# Shaping a minibinder against a CENP-V/GFA protein

Target, a CENP-V/GFA domain-containing protein from Hypocreales (possibly one domain of it): MTTTSSEKLCTYRGNCHCGRYVYEAELPEIKSLYDCNCSICTKKGYLGVFVGAADGAFRVIKGSDEDLSSYTFGPKNWLHKFCSTCGTPVLGEFPDGPPDKKRVLNVHSIQDFNTWDLERIPYKPPLSLHLSLSSVNHELMKTTSRFDGASLGDPYVPHKYKGPLPPEVEGKKIYTGTCHCGKLGLAVSTKPLDETYEGNVIECNCSICERNAYIWLYPEKGSVILSGNEADITRYKFGRCLTSKTFCKTCGTFMTNENEPELDQLPDTEENRTIKMWLANSHPINLRALDGVDFSRLKKPARIQTAKSVPPLYENP

Starting minibinder, 67 residues: NSDDFFFDFNNPEDRERARRIAERFLKRMEDGGADTEEARKLVERLAKSPDPSEAREILMTILHMMI

Modelled complex:
């Protein structure tokens, strides 16, 4: 009797939003994901799946490592890679890991893959490995729907916000945060971010939002401060270029949505005046950049599922 | 303040103005080939909702799609 593998290999193709880096990976059908609670994964919304280091399991179709920024911290076990142009988190590398755990893909970067559907599929993790002191820091990435990266003794200490604060307003709190490496800061005055919060919190599946797992908050203009050196900020524009998405050049943490001069060039129509007035009075931010917010206490974000249909349509490279 | 759209969602005239603006966005998307079925359901609720907060949230959702 000839037995074949019980798992068929599927080819998954992924790309950073700007299309400079395109990859393919060969793995069993993805039925479950790592959802890691460590510092970088929380700030960037990673959902991970391992791809081994075997020849042919991972292929770069377009671009090269030089198109990716590589960020590491603490004991420097992981190389977190994101596109230097558009900020899209693509993968992590664990050079000292076991052969089947040397690379993890950011599943959000995979084309035509709805991660929201996977949250509803039952997942039974493989048998846990017994932990030893020699294996603790890489074995805990292994194979579960929830991965407790924070318990690994992650040496990350959150950076202190050192920028100016927005004005105090009765009934609002000031929240602060930084990008992961601490070079950029974010400060926000808003209603308490807990079970009582009734403002808009949005996740979106358009091409850029799905790849970056943004969680959007919409404070008033004047209630938000993005601080840090301009040289440490990358501003990514695409499509109609009405706004840019900002991220830290060093660690790739996404911070804010910023207005661009192209807004002033829109034809004078009532709908264009409405967009301009909204963006003149709102300063959208990525909630993941704030420290001290317990996401489990907020109502689930409203999910926009029709954004992929909005022209100009994004074409996967 | 998320109602900086110059709309008072307790005011029926402002709600109808917001609905017409949303309808024009939908029409442009349809003219470009988009499937707007789900968004049209939201626009209908914008005008009809008894809750001004819901009406405001719907317009916000449509505007977010533009950025």
């Amino acid at each position: 009797m000839t037995t074949t593998s019980s798992e068929k290999l599927c080819t998954y193709r992924g790309n950073c939003h700007c299309g400079r880096y395109v990859y393919e990976a060969e793995l069993p059908e993805i039925k479950s994901l790592y959802d890691c609670n460590c510092s970088i994964c929380t700030k960037k919304g990673y959902l991970g799946v391992f791809v081994g280091a075997a020849d042919g399991a991972f292929r770069v179709i377009k671009g090269s490592d030089e198109d990716l920024s590589s960020y590491t911290f603490g004991p420097k076990n992981w190389l977190h890679k994101f596109c230097s142009t558009c900020g899209t988190p693509v993968l992590g590398e664990f050079p000292d890991g076991p052969p089947d755990k040397k690379r993890v893909l950011n599943v959000h970067s995979i084309q035509d893959f709805n991660t929201w559907d996977l949250e509803r599929i039952p997942y039974k993790p493989p048998l846990s490995l017994h932990l030893s002191l020699s294996s603790v820091n890489h074995e805990l990435m292994k194979t579960t729907s929830r991965f407790d990266g924070a318990s690994l003794g992650d040496p990350y200490v959150p950076h202190k916000y050192k920028g100016p604060l927005p004005p105090e307003v009765e009934g609002k709190k000031i929240y602060t945060g930084t990008c992961h490496c601490g070079k950029l800061g974010l400060a926000v005055s808003t209603k308490p971010l807990d079970e009582t919060y009734e403002g808009n919190v949005i996740e979106c599946n358009c091409s850029i939002c799905e790849r970056n797992a943004y969680i959007w908050l919409y404070p008033e203009k004047g209630s938000v401060i993005l601080s840090g050196n301009e040289a440490d900020i990358t501003r990514y524009k695409f499509g109609r270029c009405l706004t840019s998405k900002t991220f830290c050049k060093t660690c790739g943490t996404f911070m804010t949505n910023e207005n661009e001069p192209e807004l002033d060039q829109l034809p004078d129509t009532e709908e264009n005046r409405t967009i301009k007035m909204w963006l003149a009075n709102s300063h959208p931010i990525n909630l993941r950049a704030l420290d001290g917010v317990d996401f489990s206490r907020l109502k689930k974000p409203a999910r926009i599922q029709t954004a992929k249909s909005v022209p100009p349509l994004y074409e996967n490279p | 303040n998320s109602d900086d759209f110059f709309f008072d969602f307790n005011n029926p005239e402002d709600r109808e103005r917001a609905r017409r603006i949303a309808e024009r966005f939908l029409k442009r998307m349809e003219d470009g080939g988009a499937d707007t079925e789900e968004a049209r359901k939201l626009v209908e609720r914008l005008a009809k909702s008894p809750d001004p907060s819901e009406a405001r949230e719907i317009l916000m959702t449509i505007l977010h799609m533009m950025i």

The target site includes a helical stretch with acidic Glu270 and Glu271 and nonpolar Ile275, Met277 and Trp278, along with strands and loops bearing Asn200, Tyr218, Arg240 and Ile304. The binder presents an N-terminal loop and three helices. Residues numbered up to 67 are the binder's, and all higher numbers are the target's.

The structures are computed, so every effect on binding is a prediction rather than a measurement. Each variant is built on the reference, the best design so far, and compared with it.

## The N-terminal loop and helix 3

Problem: What does p.Phe5Val do in the binder's opening loop?

Solution: It is predicted to be deleterious and is dropped. Phe5 rests against target Trp278, but the variant cannot be placed reliably, so its contacts offer no explanation.

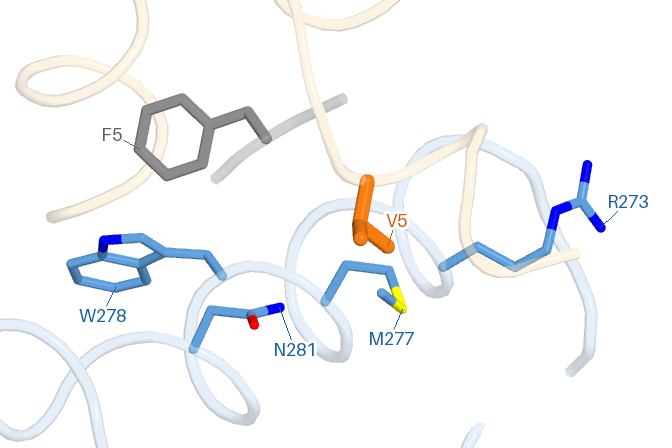
p.Phe5Val laid onto the earlier pose, with the old side chain gray, the new one orange, and target Arg273, Met277, Trp278 and Asn281 blue. Only one of the repeated predictions is pictured each time, with dashes for its possible hydrogen bonds; only those that persist from model to model count as bonds in the text.

Problem: How does p.Thr61Gln fare in helix 3?

Solution: Predicted affinity rises, making this the reference. Both side chains touch target Ile304. Glutamine's longer reach may improve the fit, though no new partner appears.

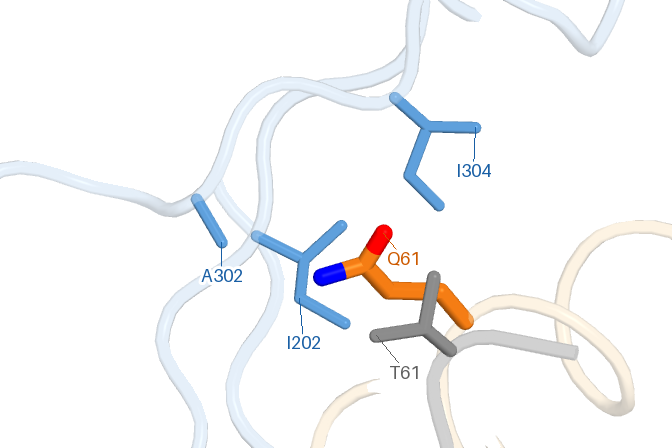
p.Thr61Gln beside target Ile202, Ala302 and Ile304.

Problem: What about its neighbor, with p.Met60Gln?

Solution: Computed binding goes up, and the substitution stays. Methionine lies against Asn200 and Trp278, whereas glutamine meets Tyr218 and Trp278 and hydrogen-bonds to the latter. Binder Glu57 also gains Asn200, and Gln61 gains Ile202. A polar tip seems to suit these aromatics, which have polar groups of their own.

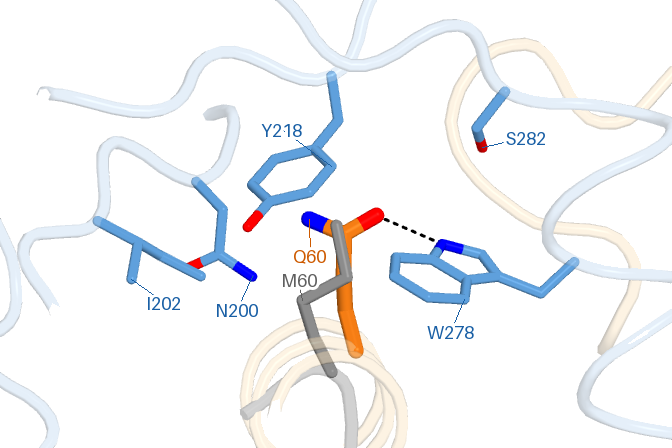
p.Met60Gln among target Asn200, Tyr218 and Trp278.

Problem: What follows from p.Phe5Ile + p.Leu42Asn, in the loop and helix 2?

Solution: The pair is predicted to be neutral and is not kept. Ile5 trades Trp278 for Arg273, Thr274 and Met277, while position 42 gives up a glancing touch on Thr306. Elsewhere, new helix 1 packing may offset losses that include Gln60's hydrogen bond.

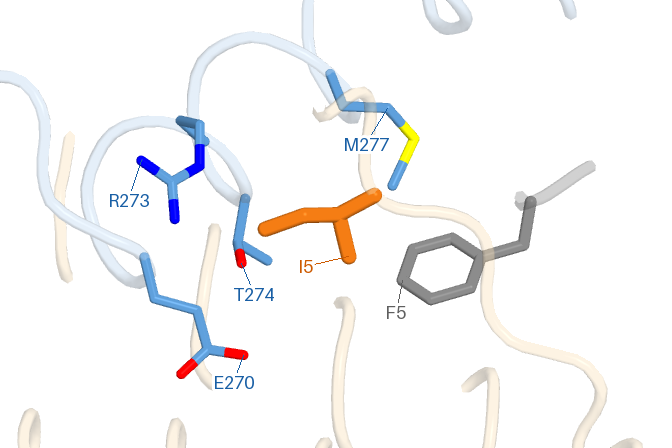
p.Phe5Ile near target Arg273, Thr274 and Met277, with the old binder laid onto the new pose.

Problem: How does the N-terminus respond to p.Asn1Ser + p.Asp3Asn?

Solution: Computed binding holds level, and the reference stands. Position 1 has no stable partner either way. Asn3 removes a negative charge near target Glu220, but the Phe5–Trp278 and Arg17–Glu270 packing disappears.

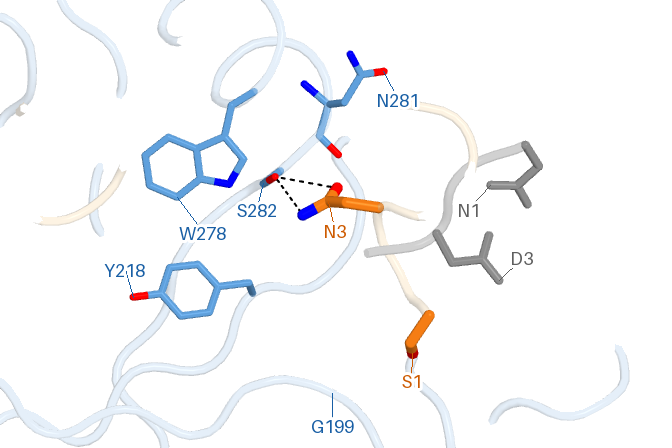
p.Asn1Ser + p.Asp3Asn near target Tyr218, Trp278 and Asn281, with the old binder laid onto the new pose.

## The faces of helices 1 and 3

Problem: What happens with p.Phe25His + p.Met65Ser, in helices 1 and 3?

Solution: The variant scores below the reference and is discarded. His25 still meets Val310, but Ser65 keeps only Ala307, giving up Ile304, Thr306 and Val310. Gln61 also loses Ile202. Reduced nonpolar coverage is a plausible cause, though neither substitution is tested alone.

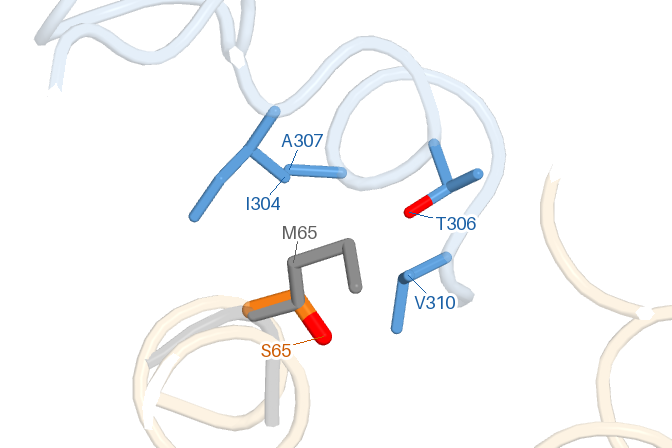
p.Met65Ser beside target Ile304, Thr306, Ala307 and Val310.

Problem: And p.Ile21Val + p.Gln60Glu, in the same helices?

Solution: The pair is predicted to be beneficial and is carried forward. Val21 retains Thr274 and adds Glu270 and Glu271. Glu60 preserves glutamine's contacts and adds a hydrogen bond to Asn200, consistent with a site that favors acceptors. Either substitution could be responsible.

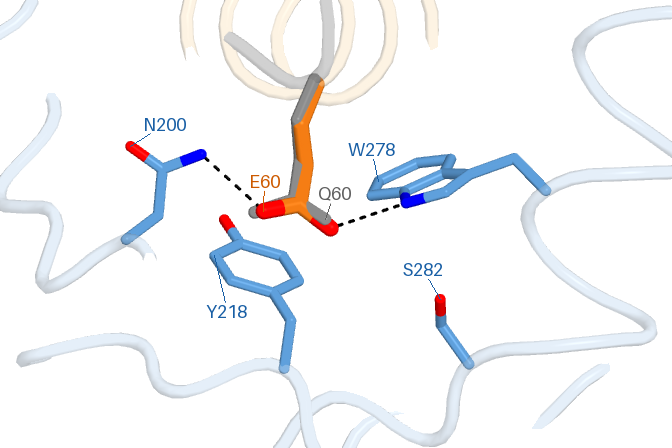
p.Gln60Glu among target Asn200, Tyr218 and Trp278.

Problem: What does p.Arg24Glu + p.Arg28Tyr do in helix 1?

Solution: Predicted affinity rises, and both join the reference. Arg28 only grazes the target, whereas Tyr28 lies against Arg240 and Pro311 and hydrogen-bonds to the proline's backbone. Position 24 exchanges a salt bridge with Glu270 for contact with like-charged Glu271. The tyrosine may outweigh that apparent cost, but the effects are not separated. Asp4, Glu38 and Ile67 also gain contacts.

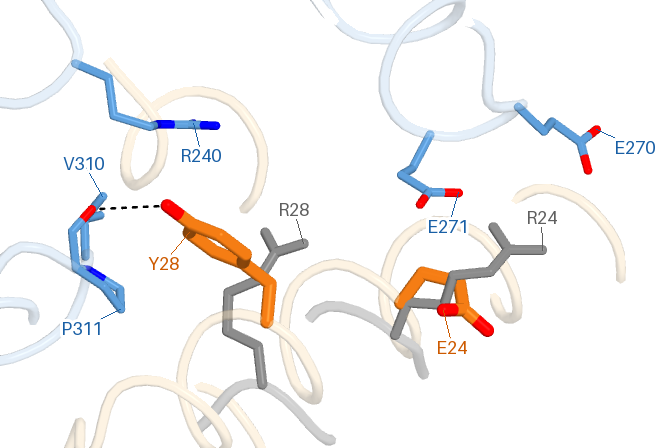
p.Arg24Glu + p.Arg28Tyr near target Arg240, Glu270, Glu271 and Pro311.

## Loop contacts and neighboring helical positions

Problem: How does p.Phe5Met + p.Glu57Gln, in the loop and helix 3, compare?

Solution: It scores alongside the reference, which stays. Met5 leaves Trp278 and merely brushes Met277. Gln57 keeps Asn200 but swaps a salt bridge with Lys299 for a hydrogen bond to the Glu198 backbone.

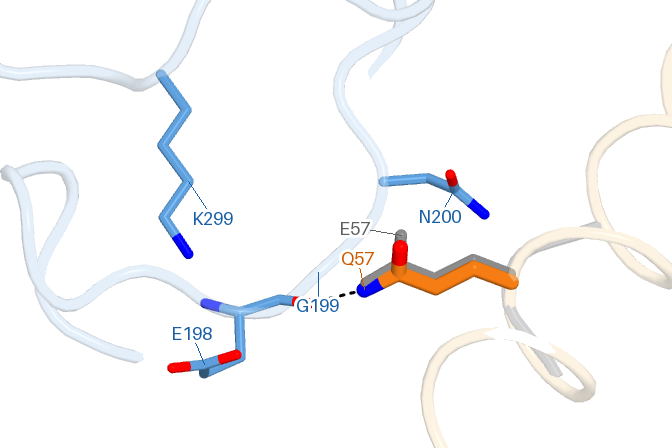
p.Glu57Gln beside target Glu198, Asn200 and Lys299.

Problem: What comes of removing a loop charge with p.Asp4Asn?

Solution: Predicted affinity is about the same, so Asp4 remains. A backbone hydrogen bond with Trp278 and contact with Asn281 give way to a hydrogen bond with Ser282, apparently an even exchange.

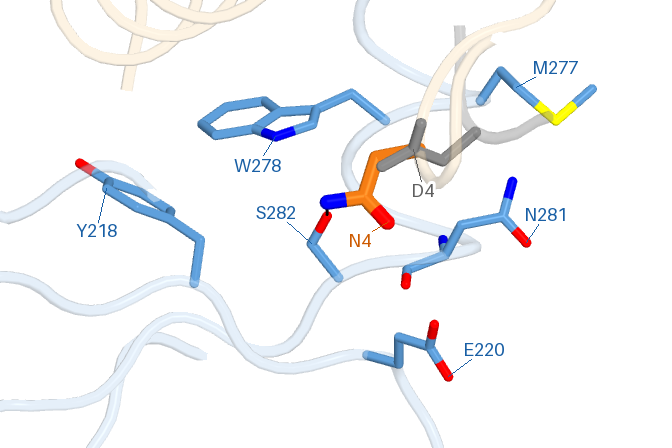
p.Asp4Asn near target Trp278, Asn281 and Ser282.

Problem: What does p.Glu57Gln do alone?

Solution: It is predicted to be neutral and is not adopted. The Glu198 backbone again replaces Lys299 as a partner, suggesting that a hydrogen bond can stand in for this salt bridge.

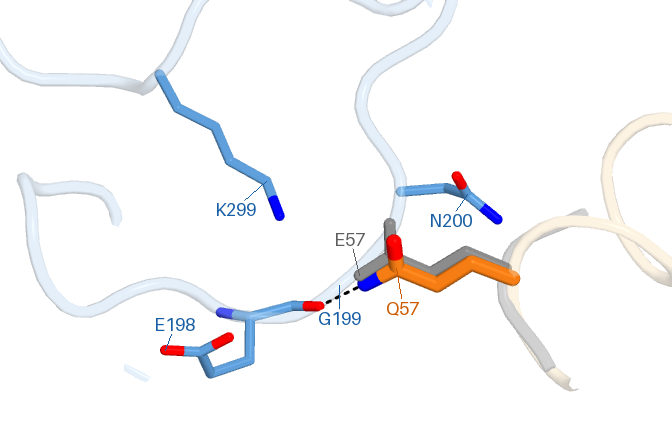
p.Glu57Gln with target Glu198, Gly199, Asn200 and Lys299.

Problem: How does helix 1 take p.Phe25Met?

Solution: Computed binding hardly moves, and Phe25 stays. Methionine reaches the same Glu271 and Ile275, so the ring seems dispensable, although Ile67 loses backbone hydrogen bonds to Thr243 and Lys245.

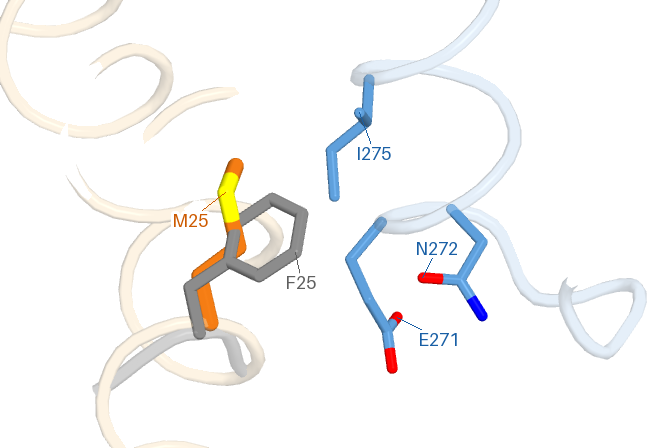
p.Phe25Met beside target Glu271, Asn272 and Ile275.

Problem: What about p.Phe5Met by itself?

Solution: The variant roughly ties with the reference and is set aside. Met5 has no lasting partner, so losing Trp278 is unlikely to be the whole explanation for valine's earlier result.

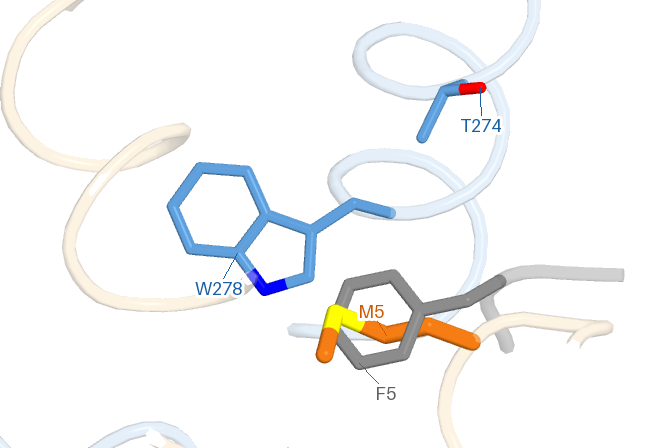
p.Phe5Met near target Thr274 and Trp278.

Problem: Where does p.Arg20Lys + p.Glu57Gln, in helices 1 and 3, land?

Solution: Predicted affinity is essentially unchanged, and neither is kept. Position 20 makes no consistent contact with either side chain, and Gln57 repeats its exchange of partners.

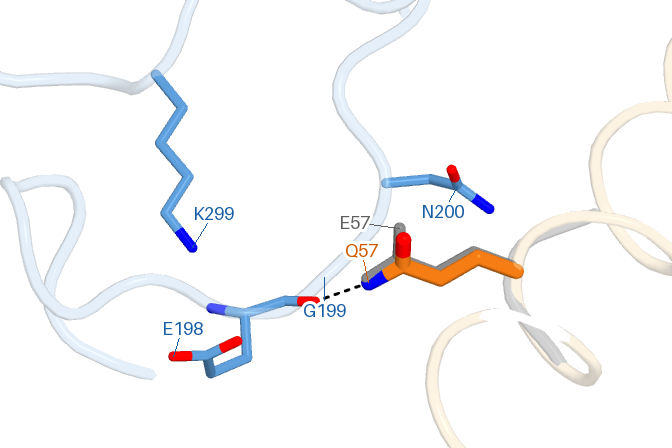
p.Glu57Gln near target Glu198, Asn200 and Lys299.

## Around the target's helical stretch and aromatic residues

Problem: What is the effect of p.Val21Asn in helix 1?

Solution: Computed binding goes down, so valine stays. Asparagine keeps Glu271 and hydrogen-bonds to Thr274, but no longer nestles against Glu270 or Thr274. The new bond may not repay the cost of taking an amide out of water.

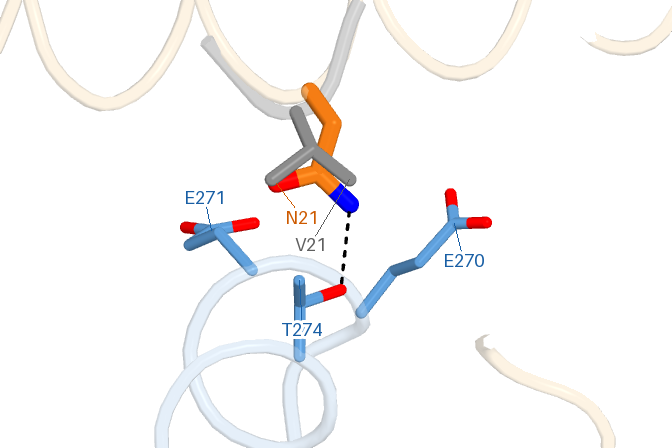
p.Val21Asn beside target Glu270, Glu271 and Thr274.

Problem: How does p.Met66Tyr fare in helix 3?

Solution: It is predicted to be deleterious and is dropped. Tyrosine retains Ile275, leans on Arg240 and hydrogen-bonds to Glu271, but the backbone hydrogen bond to Arg240 disappears. Phe25 loses Ile275, and Ile67 changes partners. The bulkier ring may displace its neighbors.

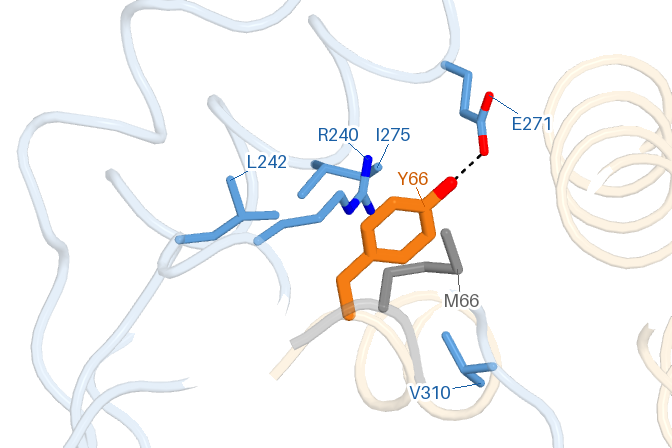
p.Met66Tyr among target Arg240, Glu271 and Ile275.

Problem: And p.His64Leu, in the same helix?

Solution: Predicted affinity falls steeply, and His64 is retained. Histidine sits against Cys204 and Trp216 and hydrogen-bonds to Tyr218. Leucine instead touches Ile202, Tyr218 and Trp278, without that bond. This pocket appears to need a flat, polar ring more than a purely nonpolar side chain.

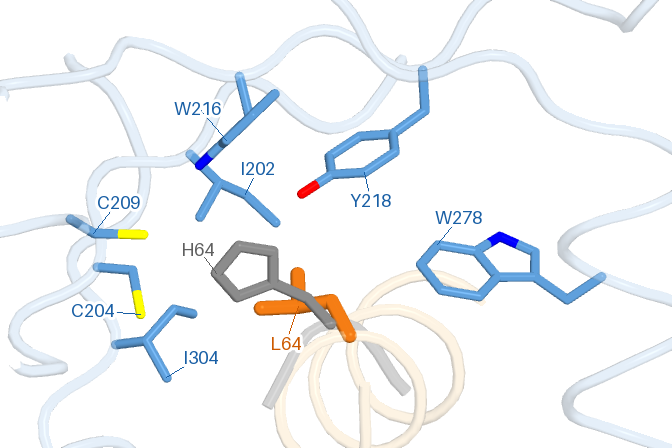
p.His64Leu among target Cys204, Trp216, Tyr218 and Trp278.

## The whole interface

The best design carries p.Ile21Val + p.Arg24Glu + p.Arg28Tyr + p.Met60Glu + p.Thr61Gln. It scores far above the start, and its interface is modeled with confidence.

Final sequence: NSDDFFFDFNNPEDRERARRVAEEFLKYMEDGGADTEEARKLVERLAKSPDPSEAREILEQILHMMI

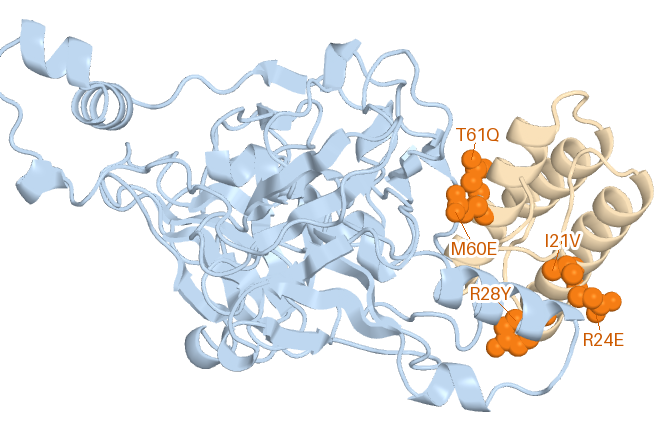
The final complex, with the target pale blue, the binder pale orange, and side chains that differ from the start as orange spheres.

The predictions favor a helix 3 that combines packing with hydrogen bonds: histidine at 64 facing Tyr218, an acceptor such as glutamate at 60 between Asn200 and Trp278, and glutamine at 61 against Ile304. Flexible, nonpolar methionine is preferred at 66 and probably at 65. On helix 1, they favor a compact nonpolar residue at 21, phenylalanine or methionine at 25, and Tyr28 together with Glu24.

Positions 1, 3, 4, 20 and 57 tolerate the polar exchanges tried, and position 5 accepts methionine and apparently isoleucine. The models argue against valine at 5, asparagine at 21, tyrosine at 66, His25 combined with Ser65, and above all leucine at 64.